Designing a minibinder against a Penicillium lipid transfer protein

The target is a phosphatidylglycerol/phosphatidylinositol transfer protein from Penicillium. Its site combines strand residues with neighboring loops and is largely hydrophobic, with some charged side chains nearby. Every structure and outcome here is computed, and nothing has been measured.

Target sequence: MKFSKFAFPIFLASTLATSTSDFEWKSCGLDSDIFHPLEVEMSPDSPKSGEPVNINFKGTLSKPIEDGSSALVTVHMNFIKIYQKEVDICGDFLDGTGISCPIPPGDLSITKTYMRGFPDFPPMIITTHVKAYTADEADIACLVLMLDKPARFDLK

Starting binder, 85 residues: MVLSIDARKEDGIIYVRVLLEDEDGDRYTADRRIRANASPLLSDSPLLTVFRLRDEDGDEYFEFVVVDQDDGEILSATRFYPKDQ

At the start, the binder's strands lay T49, F51, L53, V65 and V67 against target M77, I80, I82, P122 and M124. The binder's D68, D71 and E73 form salt bridges with target R116. Each step alters the best design so far, called the current lead, and is compared with it.

We begin with E56K+E63T, which is predicted to be beneficial. The binder's E56 rested against target F153, whereas K56 hydrogen-bonds to the backbone of target K156. T63 keeps the contact with target P122, and binder Y61 joins it there. Removing a charge beside proline may help, but the two changes cannot be credited separately. This becomes the current lead.

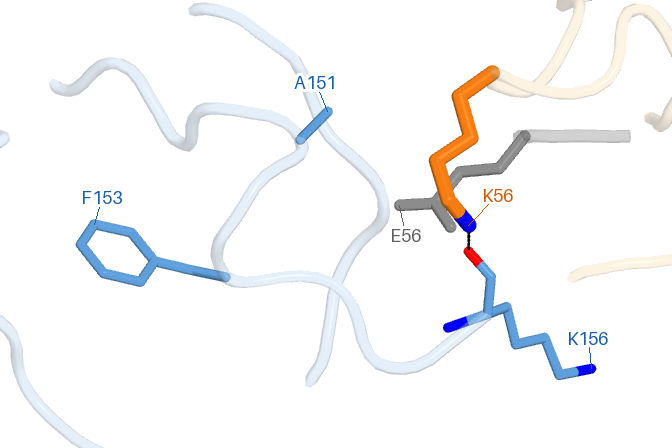
E56K near target F153 and K156, with the old side chain gray, the new one orange and target residues blue. The close-ups each come from a single predicted structure, whose polar contacts are dashed; the discussion ignores those that don't recur across predictions.

When P40V+T63F is applied, predicted binding weakens sharply, and no reliable pose emerges. The binder's P40 had no steady target contact, while T63 lay against target P122. A bulky ring might crowd that spot, or replacing proline might disturb the strand, but this pair cannot tell us which.

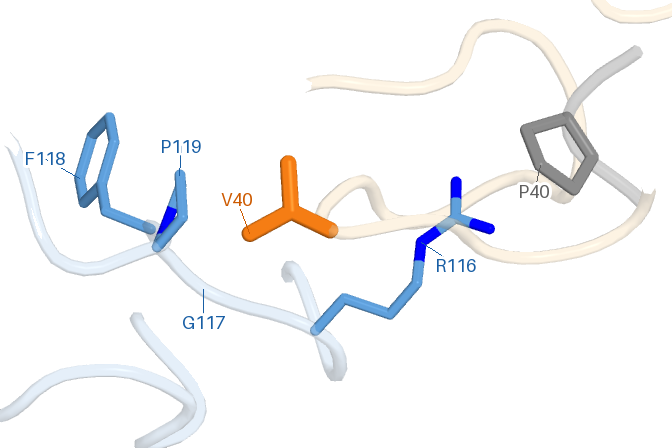
P40V with target R116, F118 and P119.

Carrying D70I+I74R, the binder is expected to attach far less firmly, and its placement becomes uncertain. D70 hydrogen-bonded to the target backbone at Y83 and K85, and I74 nestled against target I82, P119 and I126. The pair plausibly puts a charge on a greasy patch and a greasy group where a polar one served.

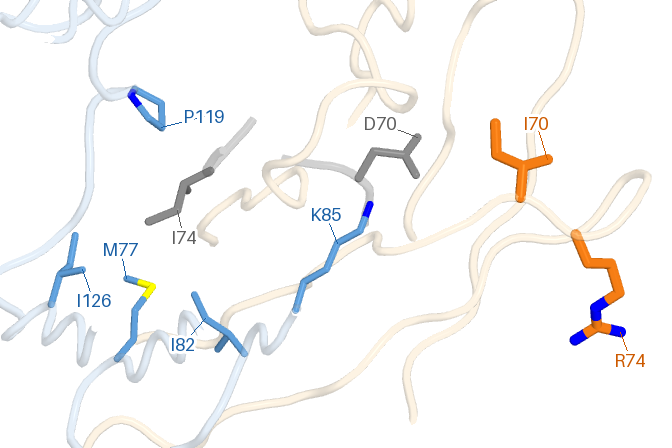
D70I+I74R with target I82, K85, P119 and I126.

What L53Q does to predicted binding is improve it. Leucine touched target M124; glutamine keeps that contact and adds a hydrogen bond to the backbone of target P123, probably a benefit of its polar tip. Elsewhere, binder D44 engages target K81 and Q84, S45 meets target Y83, and binder R79 no longer sits near the like charge of target K149. We carry L53Q forward.

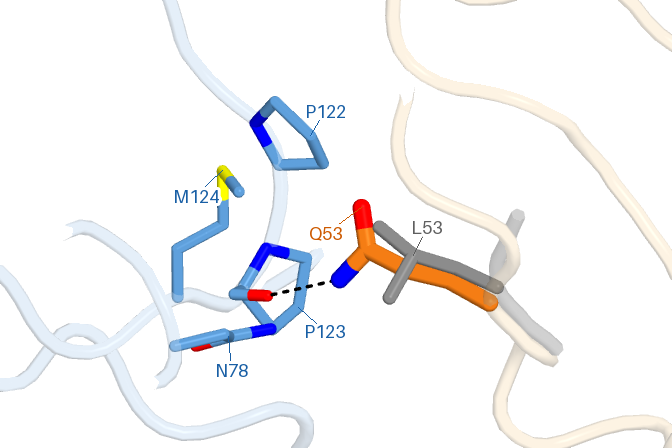
L53Q with target P122, P123 and M124.

For L75Y+A77T, the computed verdict is detrimental. Y75 hydrogen-bonds to target R116, which leucine only grazed, but T77 loses alanine's contact with target F121. The binder shifts, giving up the D44 and S45 contacts while picking up others. A new hydrogen bond need not mean a better interface.

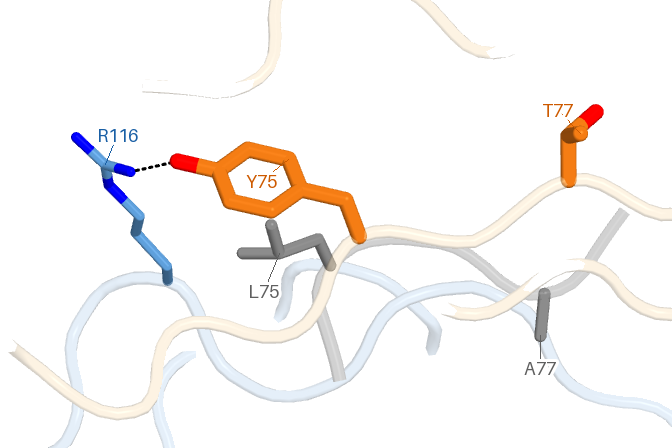
L75Y+A77T with target R116.

With S45R+F51E applied, the modelled hold on the target weakens greatly, leaving no dependable pose. S45 touched target Y83 and bonded to the backbone of target Q84. F51 spanned target M77, N78, I80 and M124. Burying a carboxylate in that mostly nonpolar patch is a likely cost, although S45R may contribute.

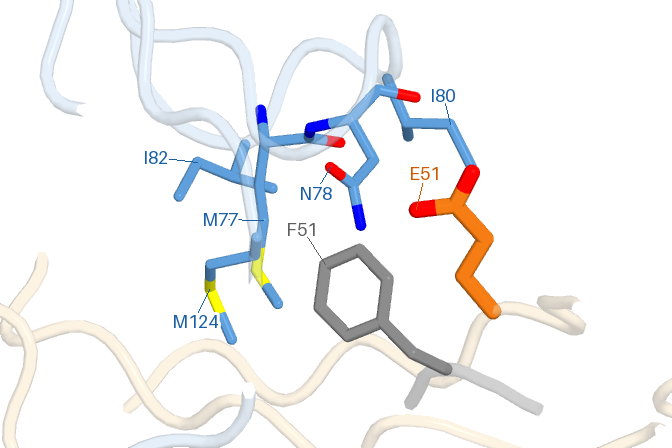
F51E with target M77, N78, I80 and M124.

A binder carrying L75D should attach less firmly, by prediction. Like leucine, aspartate hardly reaches target R116 and P119, so no salt bridge results. The pose moves, and the D44 and S45 contacts go again. Leucine may support the binder's own structure, since its target contacts do not explain the loss.

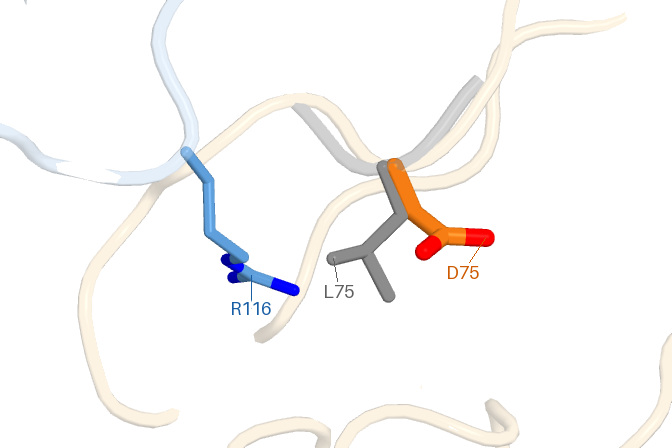
L75D with target R116.

Q53L+Q69Y reduces predicted binding severely, and the complex cannot be modelled with confidence. Restoring leucine removes Q53's hydrogen bond to target P123, while tyrosine replaces a loop glutamine that only brushed target Y83 and K85. Earlier leads bound in the model with L53, so suspicion falls on Y69, without proof.

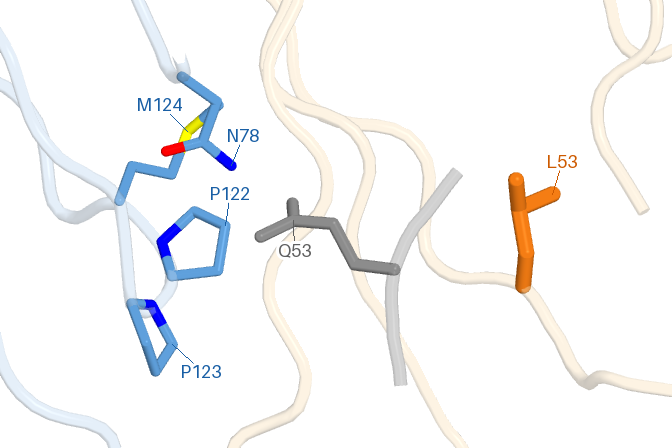
Q53L with target P122, P123 and M124.

D68N+Q69F is computed to be detrimental. Neutral N68 loses the salt bridge to target R116 and scarcely touches target Y83. F69 lies against Y83 and makes a backbone hydrogen bond with it, but the binder's D44 and S45 contacts disappear. The new aromatic contact apparently does not cover these losses.

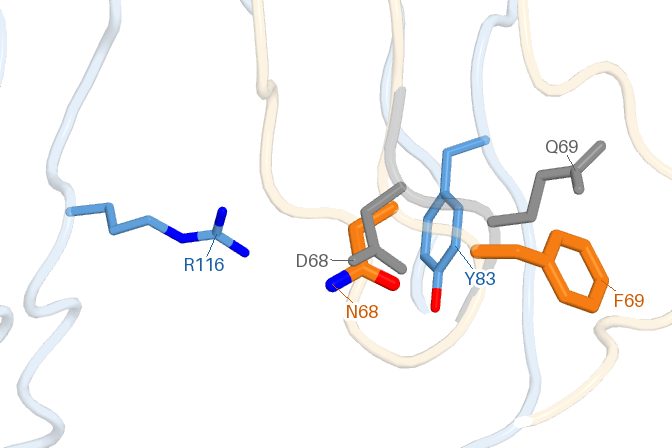
D68N+Q69F with target Y83 and R116.

When Y28F+P40V+L41P is applied, predicted binding strengthens. None of these binder positions touches the target steadily, before or after, so the effect is presumably indirect, through the binder's shape. The pose shifts, bringing binder N37 onto target I80 and letting Q69 hydrogen-bond to the backbone of target I82. The D44 and S45 contacts vanish here too, so they seem dispensable. All three changes enter the current lead.

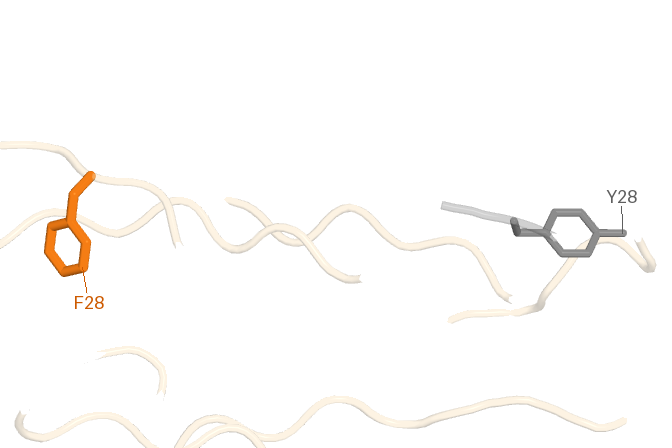
Y28F, with no target residue near enough to be drawn.

Carrying F51V+R79T, the binder is predicted to hold much less firmly. V51 just grazes target I80, where phenylalanine covered a broad patch, and the pose shifts. T79 settles on target P122, which arginine hardly reached. Together with F51E, this suggests that position 51 needs a large hydrophobic group, though neither change is tested alone.

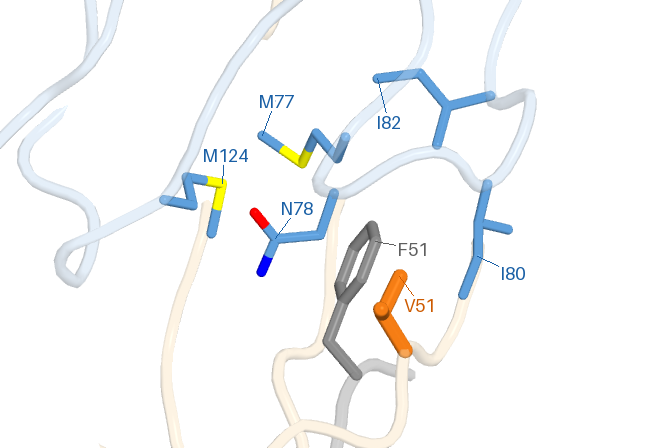
F51V with target M77, N78, I80 and M124.

What Q69L does to modelled binding is reduce it drastically, with no trustworthy pose remaining. Leucine cannot replace glutamine's hydrogen bond to the backbone of target I82. This change stands alone, and with the tyrosine and phenylalanine variants it suggests that this binder loop prefers glutamine's flexible polar side chain to a bulky, less polar one.

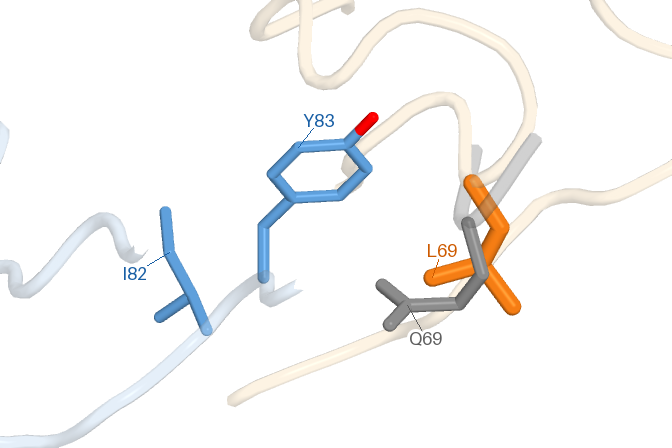
Q69L with target I82 and Y83.

The predicted verdict on Q53M+V67A is beneficial. M53 trades the hydrogen bond to target P123 for nonpolar contact with P122 and M124. A67 keeps target I82 but releases Y83, and binder I74 now reaches I82. Since both glutamine and methionine appear in gains, length and flexibility may matter most at 53, although V67A could be responsible here. The pair joins the current lead.

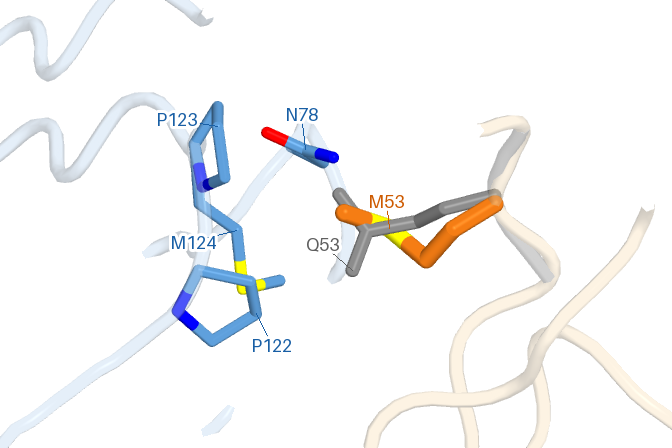
Q53M with target P122, P123 and M124.

When N37D is applied, predicted binding falls steeply. Asparagine lay against target I80, but aspartate makes no steady contact, perhaps because a charge is poorly suited to that nonpolar neighbor. The binder also loses its Q69 hydrogen bond and the contacts of T63 with target M124 and I74 with target F118. New salt bridges to target K156 and R116 do not compensate.

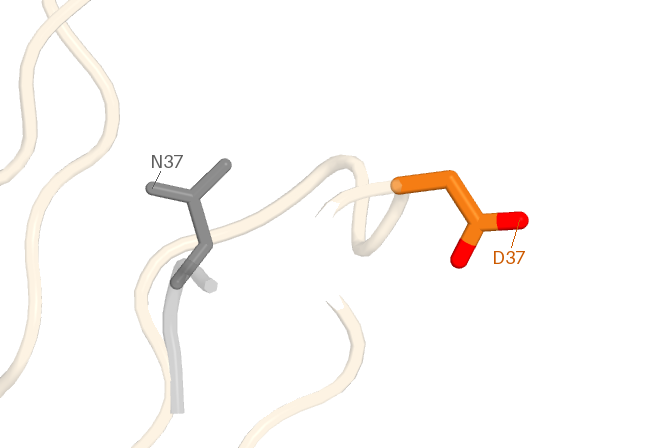
N37D, with no target residue close enough to appear.

With D71G+S76R, the binder is expected to attach far less firmly. Both positions have at most glancing target contacts, before and after. Yet the pose shifts, parting binder T63, E73 and I74 from target M124, R116 and F118, respectively. Glycine may loosen the loop, or arginine may add unwelcome charge near target R116.

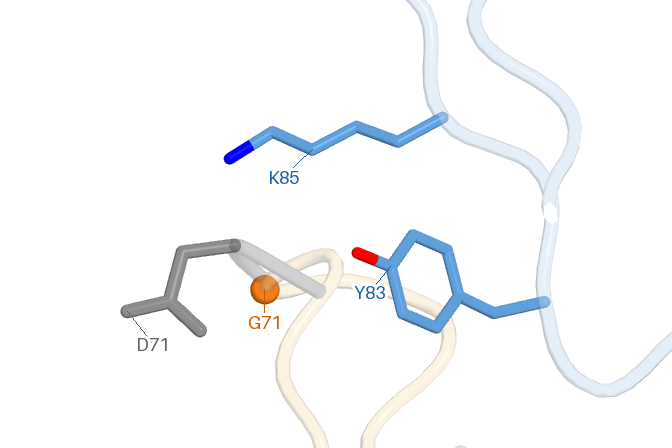
D71G with target Y83 and K85.

T63F does essentially nothing to predicted binding. The ring keeps threonine's contacts with target P122 and M124 and adds F121. As the pose shifts, binder D70 gains a salt bridge to target K85, but Y61, E73 and I74 each lose a contact. The lead is unchanged. Both P40V and T63F are tolerated in this later setting, so their earlier joint setback probably depended on context.

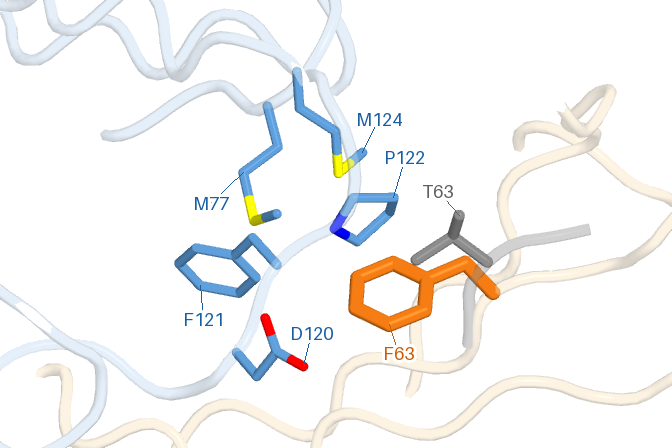
T63F with target F121, P122 and M124.

G72T is computed to be strongly detrimental. Threonine touches and hydrogen-bonds to target Y83, which glycine only skimmed, yet binder T63 loses target M124 and I74 loses target F118. Glycine may permit a loop shape that a branched residue resists.

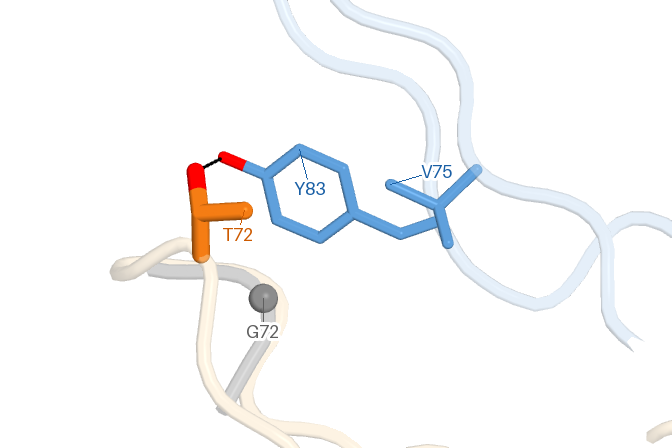
G72T with target V75 and Y83.

The best design overall is therefore the lead made by Q53M+V67A. Relative to the start it carries Y28F+P40V+L41P+L53M+E56K+E63T+V67A, and it is predicted to bind far better, with a confidently modelled interface.

Final sequence: MVLSIDARKEDGIIYVRVLLEDEDGDRFTADRRIRANASVPLSDSPLLTVFRMRDKDGDEYFTFVVADQDDGEILSATRFYPKDQ

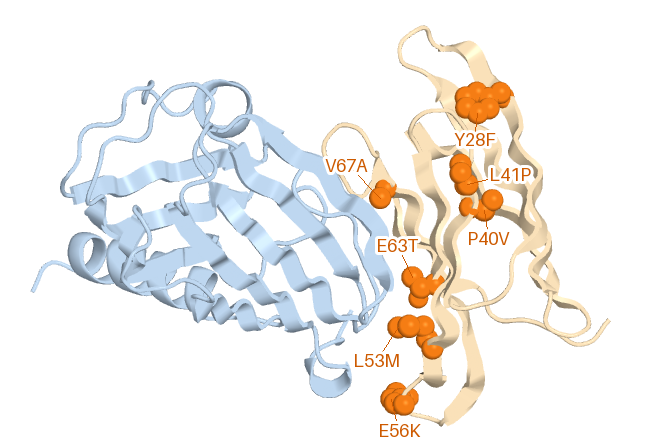
The final complex, with the target pale blue, the binder pale orange and side chains that differ from the start as orange spheres.

For this target, the predictions favor a largely nonpolar strand surface. Binder position 51 wants a large hydrophobic group over target M77, I80 and M124, flanked by V65 on target M77 and by T49 and A67 on target I82. Around target P122 and M124, they favor a long, flexible residue at 53 and an uncharged one at 63, supported by Y61. Hydrophobic I74 covers target I82, F118 and P119, and small A77 meets target F121.

Around that core, the predictions favor neutral N37 beside target I80, Q69 and D70 bonding to the target backbone, glycine at 72, and acidic E73 facing target R116. They disfavor charges against the hydrophobic patches, a small residue at 51, bulky hydrophobic groups at 69, and the replacements tried for L75. An extra hydrogen bond or salt bridge is not expected to pay when it comes at the cost of the surrounding packing.